The target is a LytR/AlgR family response regulator transcription factor from an unclassified Algoriphagus, possibly a single domain of that protein.

Target sequence: MDNKKANTSAIHNNLFIRENGCLIKIKIDEIEFINTEDVNLKIYLKSKQYTLRNPVKDLMRKLPENQFKKVHKFYIVNLKNIETIKRTEIKINRVIIPLSRHYYNEISTSIKKQTISRNQIQ

Starting minibinder sequence: MNRKFFREMLRRVRELGELGAEEFERRVGVELAKFEWALVDAGLMSDENAEEVVLRRFEALAKKLREEGPVKDVEELERDFEKILEELERRQ

Here is the predicted structure of the unmutated complex.
């Protein structure tokens, strides 16, 4: 079952977006977080950012299931790139992302299997 | 107690007013989360509707500051926060 999921669609971990008339390849694992506040989505990588004019659900359909989680009304994070999680914030790279109380339980559950010893997030 | 925490949060928000809009919004979001947890820990916030009211008012303020620049009307900010506190105390 899990070995048969269509992760082939993520072939080579790539997402293609259009910017300035060009298709640009983005490695999905290098995405750190996404800001969804504006009608234009902002996709952040370590050293650069891209703007996408699609609805957020279109973007999420092309991303691996369970790798990206909403943590705030305006922020989706890549779980692979999280450095620390507190009740109020998530650190990725050098950036502090707010963690809304509403989403805290969901993200805590998402990482529980990989949490050693006591629940350090609570 | 809540008034001291609220005034400290206002001070921090005013200090953030010279940041770029996105960094300002992120920092305000963290302060909002701290405020919400403080209310939960004190037993003053226990349902999703109260949380949404707080978040909406802070989000409206953040949007206004993004469109108009750093905080220039401290009195309006203080009035908005006091209304939020009154709403939360009324829901106890």
């Amino acid at each position: 079952m899990d070995n048969k999921k269509a992760n082939t669609s993520a072939i080579h971990n790539n997402l293609f977006i259009r910017e300035n008339g060009c298709l640009i390849k983005i490695k999905i694992d290098e995405i750190e977080f996404i800001n969804t506040e504006d009608v234009n989505l902002k996709i952040y990588l370590k050293s650069k950012q891209y703007t996408l004019r699609n609805p957020v659900k279109d973007l999420m359909r092309k991303l691996p299931e369970n790798q990206f989680k909403k943590v705030h009304k305006f922020y989706i994070v890549n779980l692979k790139n999280i450095e620390t999680i507190k009740r109020t914030e998530i650190k990725i790279n050098r950036v502090i992302i707010p963690l809304s109380r509403h989403y805290y339980n969901e993200i805590s559950t998402s990482i529980k299997k990989q949490t050693i010893s006591r629940n350090q997030i609570q | 107690m809540n008034r001291k925490f609220f005034r400290e949060m206002l001070r921090r928000v005013r200090e953030l007013g010279e940041l770029g809009a996105e960094e300002f919004e992120r920092r305000v979001g963290v302060e909002l989360a701290k405020f919400e947890w403080a209310l939960v820990d004190a037993g003053l916030m226990s349902d999703e509707n109260a949380e949404e009211v707080v978040l909406r008012r802070f989000e409206a303020l953040a949007k206004k500051l993004r469109e108009e620049g750093p905080v220039k009307d401290v009195e309006e900010l203080e009035r908005d926060f006091e209304k939020i506190l009154e709403e939360l105390e009324r829901r106890q």

All structures and effects on binding described here came from computational prediction, not from laboratory measurement.

## Round 1: E22I and R66E

Binder E22, on helix 2, formed a salt bridge with target K42 and a hydrogen bond to Y44, while binder R66, on helix 3, paired with target E37. Replacing them with isoleucine and glutamate was predicted to weaken binding, and no reliable pose emerged. Isoleucine cannot form polar bonds, and glutamate could repel E37, so either mutation may have been responsible. The starting design remained the parent sequence, the best design so far.

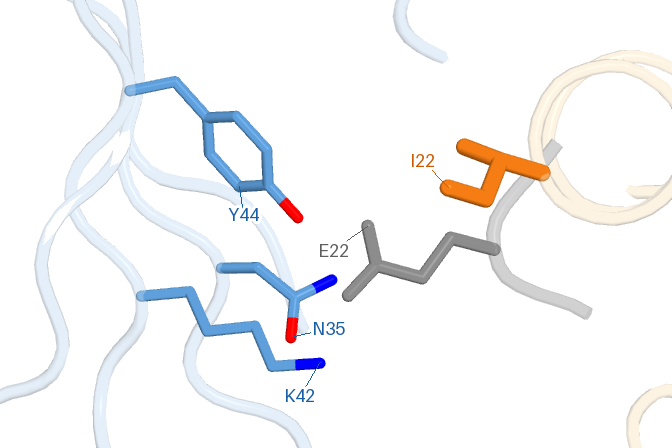
E22I near target N35, K42 and Y44, with the old side chain gray, the new one orange and target residues blue. The close-ups each come from a single predicted structure, whose polar contacts are dashed; the discussion ignores those that don't recur across predictions.

## Round 2: D47E and A62R

On helix 3, binder D47 only grazed target R101, and A62 had no persistent contact. The double mutant was predicted to bind more tightly and became the parent sequence. E47 lay against target R101 and H102 and formed a salt bridge with R101, which binder E51 no longer did. R62 paired with target E37 and rested on target F74. Both longer side chains probably helped by reaching opposite charges, although their contributions were not separated.

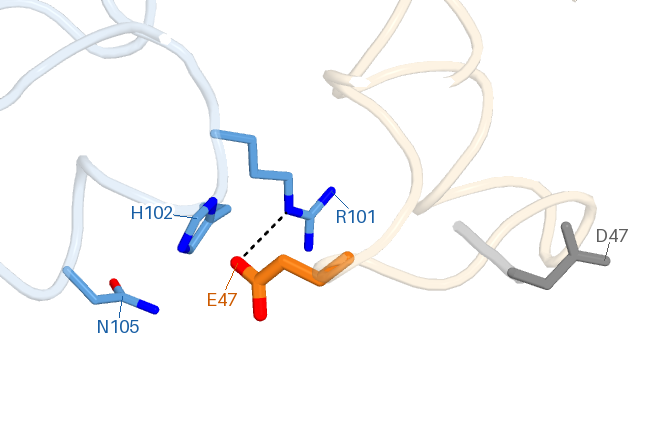
D47E with target R101, H102 and N105, the old binder superimposed on the new pose.

## Round 3: E22K

This mutation reversed the charge of the binder residue that bonded to target K42 and Y44. The calculation disfavored it. K22 found no lasting partner, and binder R26 lost its packing against target Y75, V95 and P98. Repulsion from K42 may have unsettled this end of helix 2.

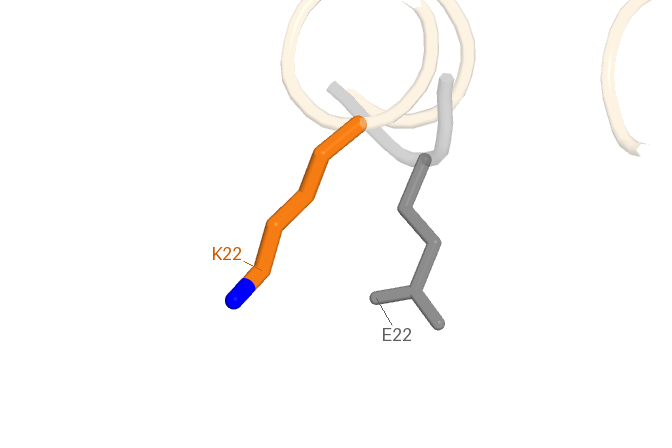
E22K, with the old binder superimposed on the new pose and no target residue close enough to draw.

## Round 4: R66K

Lysine replaced the binder arginine that paired with target E37. The mutation was predicted to be tolerated, with essentially no change, and was not carried forward. K66 formed salt bridges with target E37 and D38, suggesting that either positive side chain could serve this acidic patch.

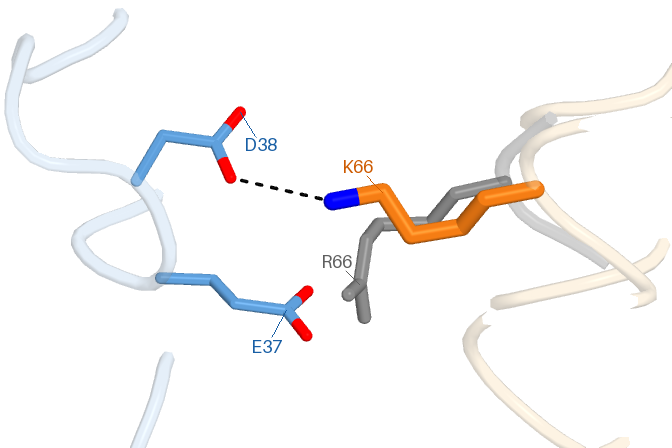
R66K beside target E37 and D38.

## Round 5: A33G and E51D

Binder A33, on helix 2, rested against target T88. E51, on helix 3, lay against target K73 and S100, hydrogen bonding to the K73 backbone and to S100. Shortening both was predicted to diminish binding. G33 scarcely reached T88, and D51 had no stable contact. Lost reach could explain the result, as could glycine's tendency to destabilize helices.

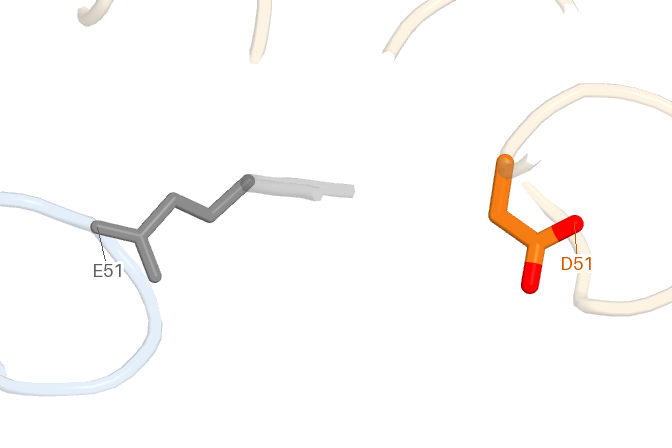
E51D, with the old binder superimposed on the new pose and no target residue within drawing range.

## Round 6: E25T and L55Q

Binder E25, on helix 2, sat near the like charge of target E37, while L55, on helix 3, packed against target H72, K73 and F74. The variant was predicted to bind more weakly. T25 only brushed target E37 and F74, and Q55 disengaged. Losing hydrophobic packing may have outweighed any relief of repulsion.

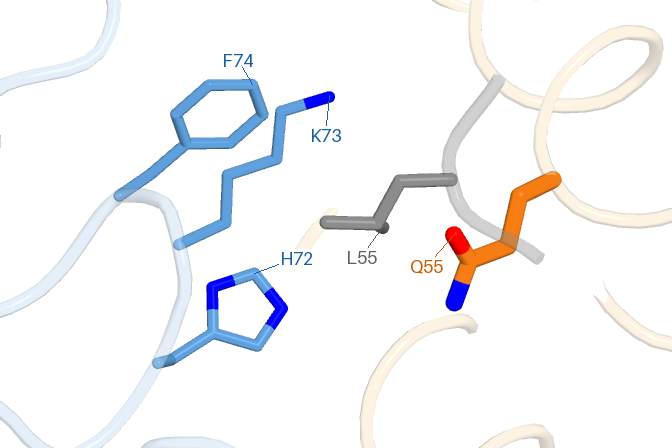
L55Q with target H72, K73 and F74.

## Round 7: V40A and E52D

Binder V40, on helix 2, leaned on target R101, and E52, on helix 3, formed a salt bridge with target K73. Together the mutations were predicted to be severely damaging. A40 still touched R101, but D52 lost K73, which paired with binder E59 instead. Aspartate was probably too short for the bridge, and alanine offered R101 less surface.

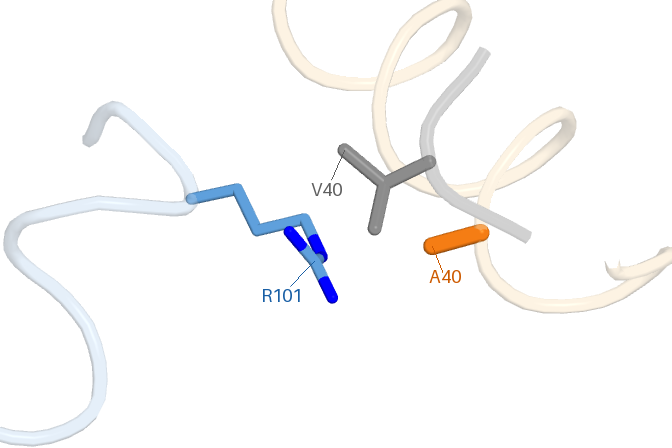
V40A next to target R101.

## Round 8: E36L and E51Q

Binder E36, on helix 2, hydrogen bonded to target S100 and the R101 backbone, and E51 bonded to S100 and the K73 backbone. Neutralizing both was strongly disfavored by the calculation, which gave no dependable pose. The polar network around S100 may have been disrupted, but neither mutation could be blamed individually.

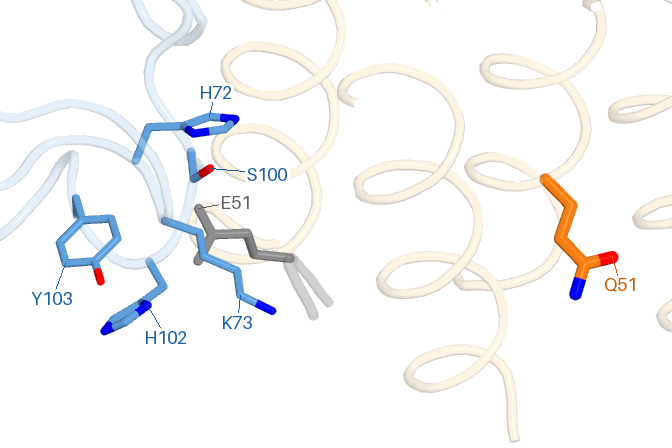
E51Q with target H72, K73, S100, H102 and Y103, the variant superimposed on the earlier design's pose.

## Round 9: V40A

The binder valine against target R101 was now shortened on its own. This was predicted to weaken binding, though less than in round 7, implying that E52D had added to that loss. A40 kept its contact, but R101 lost its bonds to binder D41 and the W37 backbone. Valine's bulk may have helped position the arginine.

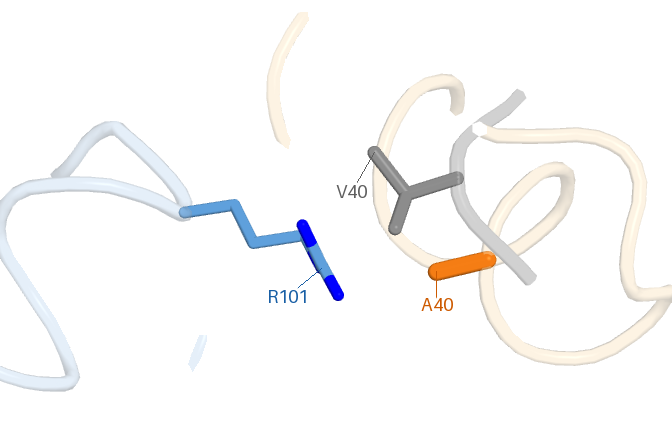
V40A and target R101.

## Round 10: E51L

Leucine replaced the binder glutamate that bonded to target K73 and S100. The variant was predicted to bind much more weakly. L51 made no sustained contact, probably because a hydrocarbon side chain cannot supply the hydrogen bonds that this polar surface accommodates.

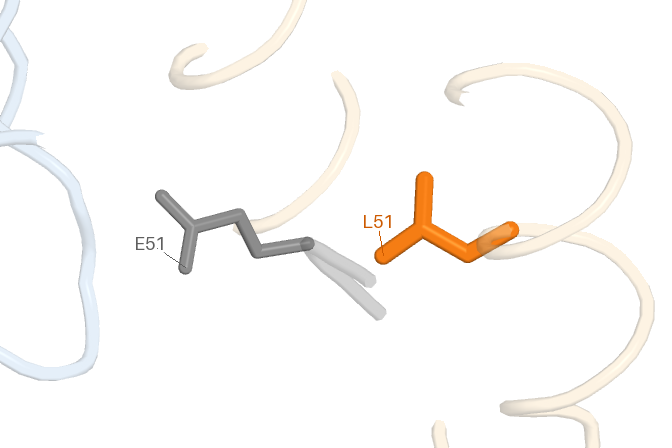
E51L, with the old binder superimposed on the new pose and no target residue near enough to show.

## Round 11: A33E

The small binder residue against target T88 was enlarged to glutamate. The change was predicted to be damaging. E33 touched target T88, L99 and S100 and hydrogen bonded to S100, but binder W37 lost its packing on target Y104. The larger side chain may have displaced its neighbors, offsetting its own new contacts.

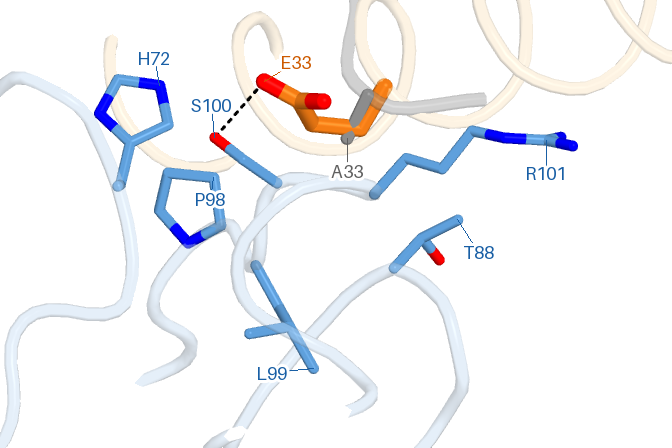
A33E among target H72, T88, P98, L99, S100 and R101.

## Round 12: E51R and L55F

Binder E51 bonded to target K73 and S100, and L55 packed on target H72, K73 and F74. Their joint replacement was predicted to leave binding about the same and was not kept. R51 hydrogen bonded to target H102, F55 covered K73 and F74, and binder F58 settled against H72 and F74. A long polar residue at position 51 may thus find another partner, although F55 could have masked a loss.

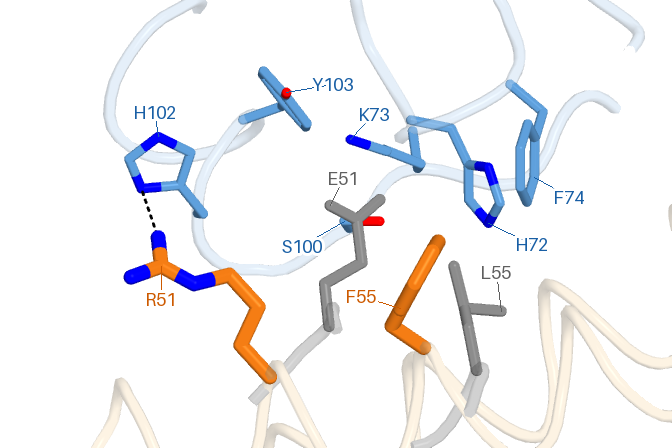
E51R and L55F with target H72, K73, F74, S100, H102 and Y103.

## Round 13: F5H and A42S

Neither binder F5, on helix 1, nor A42, on helix 2, made a persistent contact with the target. The pair was predicted to be advantageous and entered the parent sequence. H5 and S42 also stayed off the target, but binder F58 packed against target H72 and F74, and binder E36 moved from S100 to R101. Any benefit was presumably indirect, since similar shifts had brought no net gain in round 12.

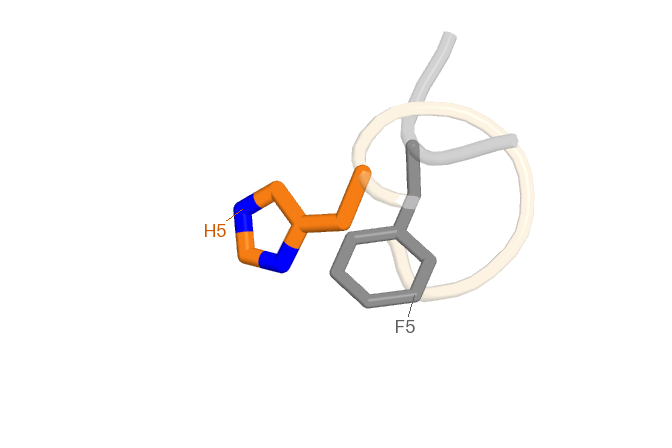
F5H, with the old binder superimposed on the new pose and no target residue close enough to draw.

## Round 14: V74F

Binder V74, on helix 4, had no regular contact with the target. Phenylalanine there was predicted to boost binding greatly, giving a new parent sequence. The new ring also stayed clear of the target, so contacts did not explain the gain. Better packing within the binder was one possibility.

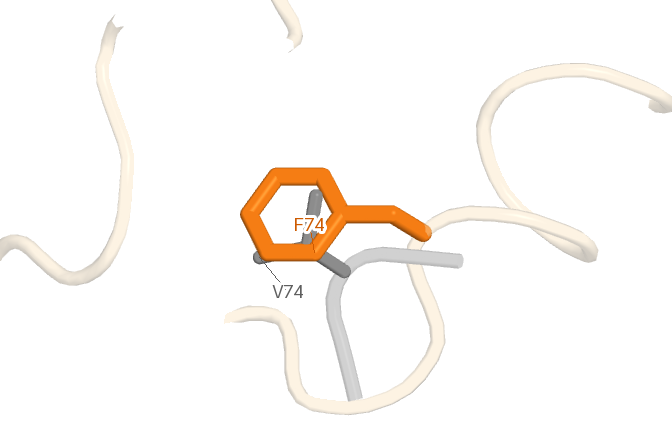
V74F, with no target residue within drawing range.

## Round 15: E25W

In the parent sequence, binder E25 now hydrogen bonded to target Y75. Tryptophan was predicted to diminish binding sharply. W25 gained no stable contact, and binder R62 lost its hydrogen bonds to target N35 and the T36 backbone. The bulky ring probably disturbed this polar region.

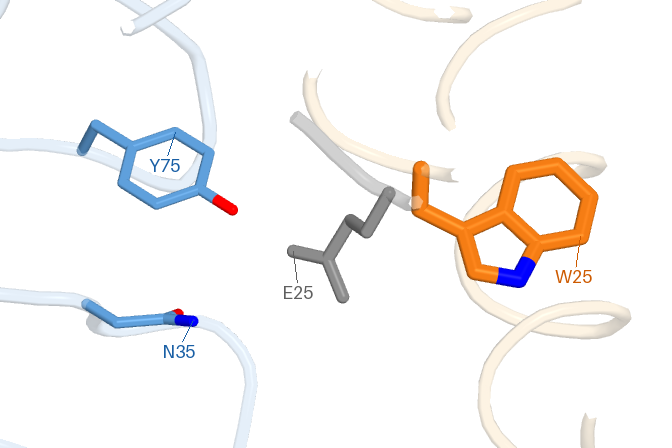
E25W near target N35 and Y75.

## Round 16: D41E and R66K

Binder D41, on helix 2, formed a salt bridge with target R87, and R66 packed and paired with target E37. The calculation disfavored the two conservative mutations. Both salt bridges survived, leaving no obvious cause. Because R66K had been tolerated in round 4, D41E was the likelier source, although the parent sequence had since changed.

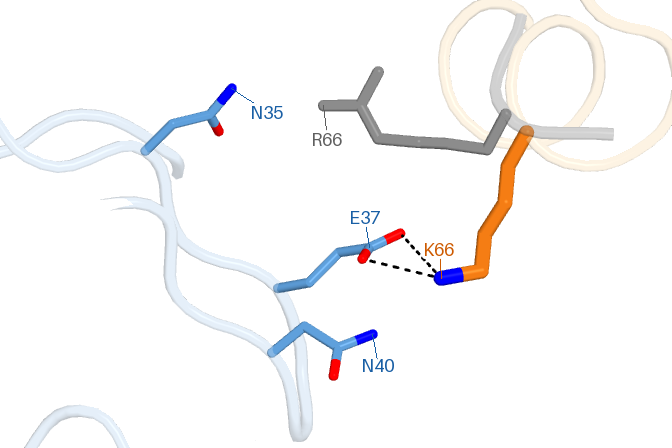
R66K with target N35, E37 and N40.

## What the predictions favor

The best design came from round 14 and carried F5H, A42S, D47E, A62R and V74F. It had a confidently modelled interface and was predicted to bind much more tightly than the starting design.

Final sequence: MNRKHFREMLRRVRELGELGAEEFERRVGVELAKFEWALVDSGLMSEENAEEVVLRRFEALRKKLREEGPVKDFEELERDFEKILEELERRQ

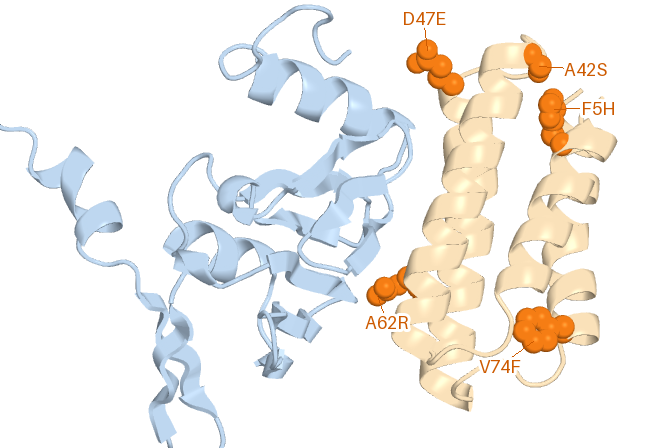
The final complex, with the target pale blue, the binder pale orange and the mutated side chains as orange spheres.

Binder helices 2 and 3 carried the interface. The predictions favor acidic residues facing the target's positive charges: E22 for K42, D41 for R87, E47 for R101 and E59 for K73. They favor basic residues at binder positions 62 and 66 for target E37, and glutamate at position 25 for target Y75.

Between these polar contacts, the models favor alanine at position 33 against target T88, valine at 40 against R101, and hydrophobic residues at 55 and 58 against the H72 to F74 segment. Binder R26 and V30 packed around target P98, and W37 against R87, R101 and Y104, though none was mutated. Away from the interface, the predictions favor phenylalanine at binder position 74, along with the H5 and S42 pair.

The calculations argue against a positive charge at binder position 22, bulky replacements at 25 or 33, and a smaller residue at 40. They also disfavor leucine at 51, even though E51 had no persistent target contact in the final model.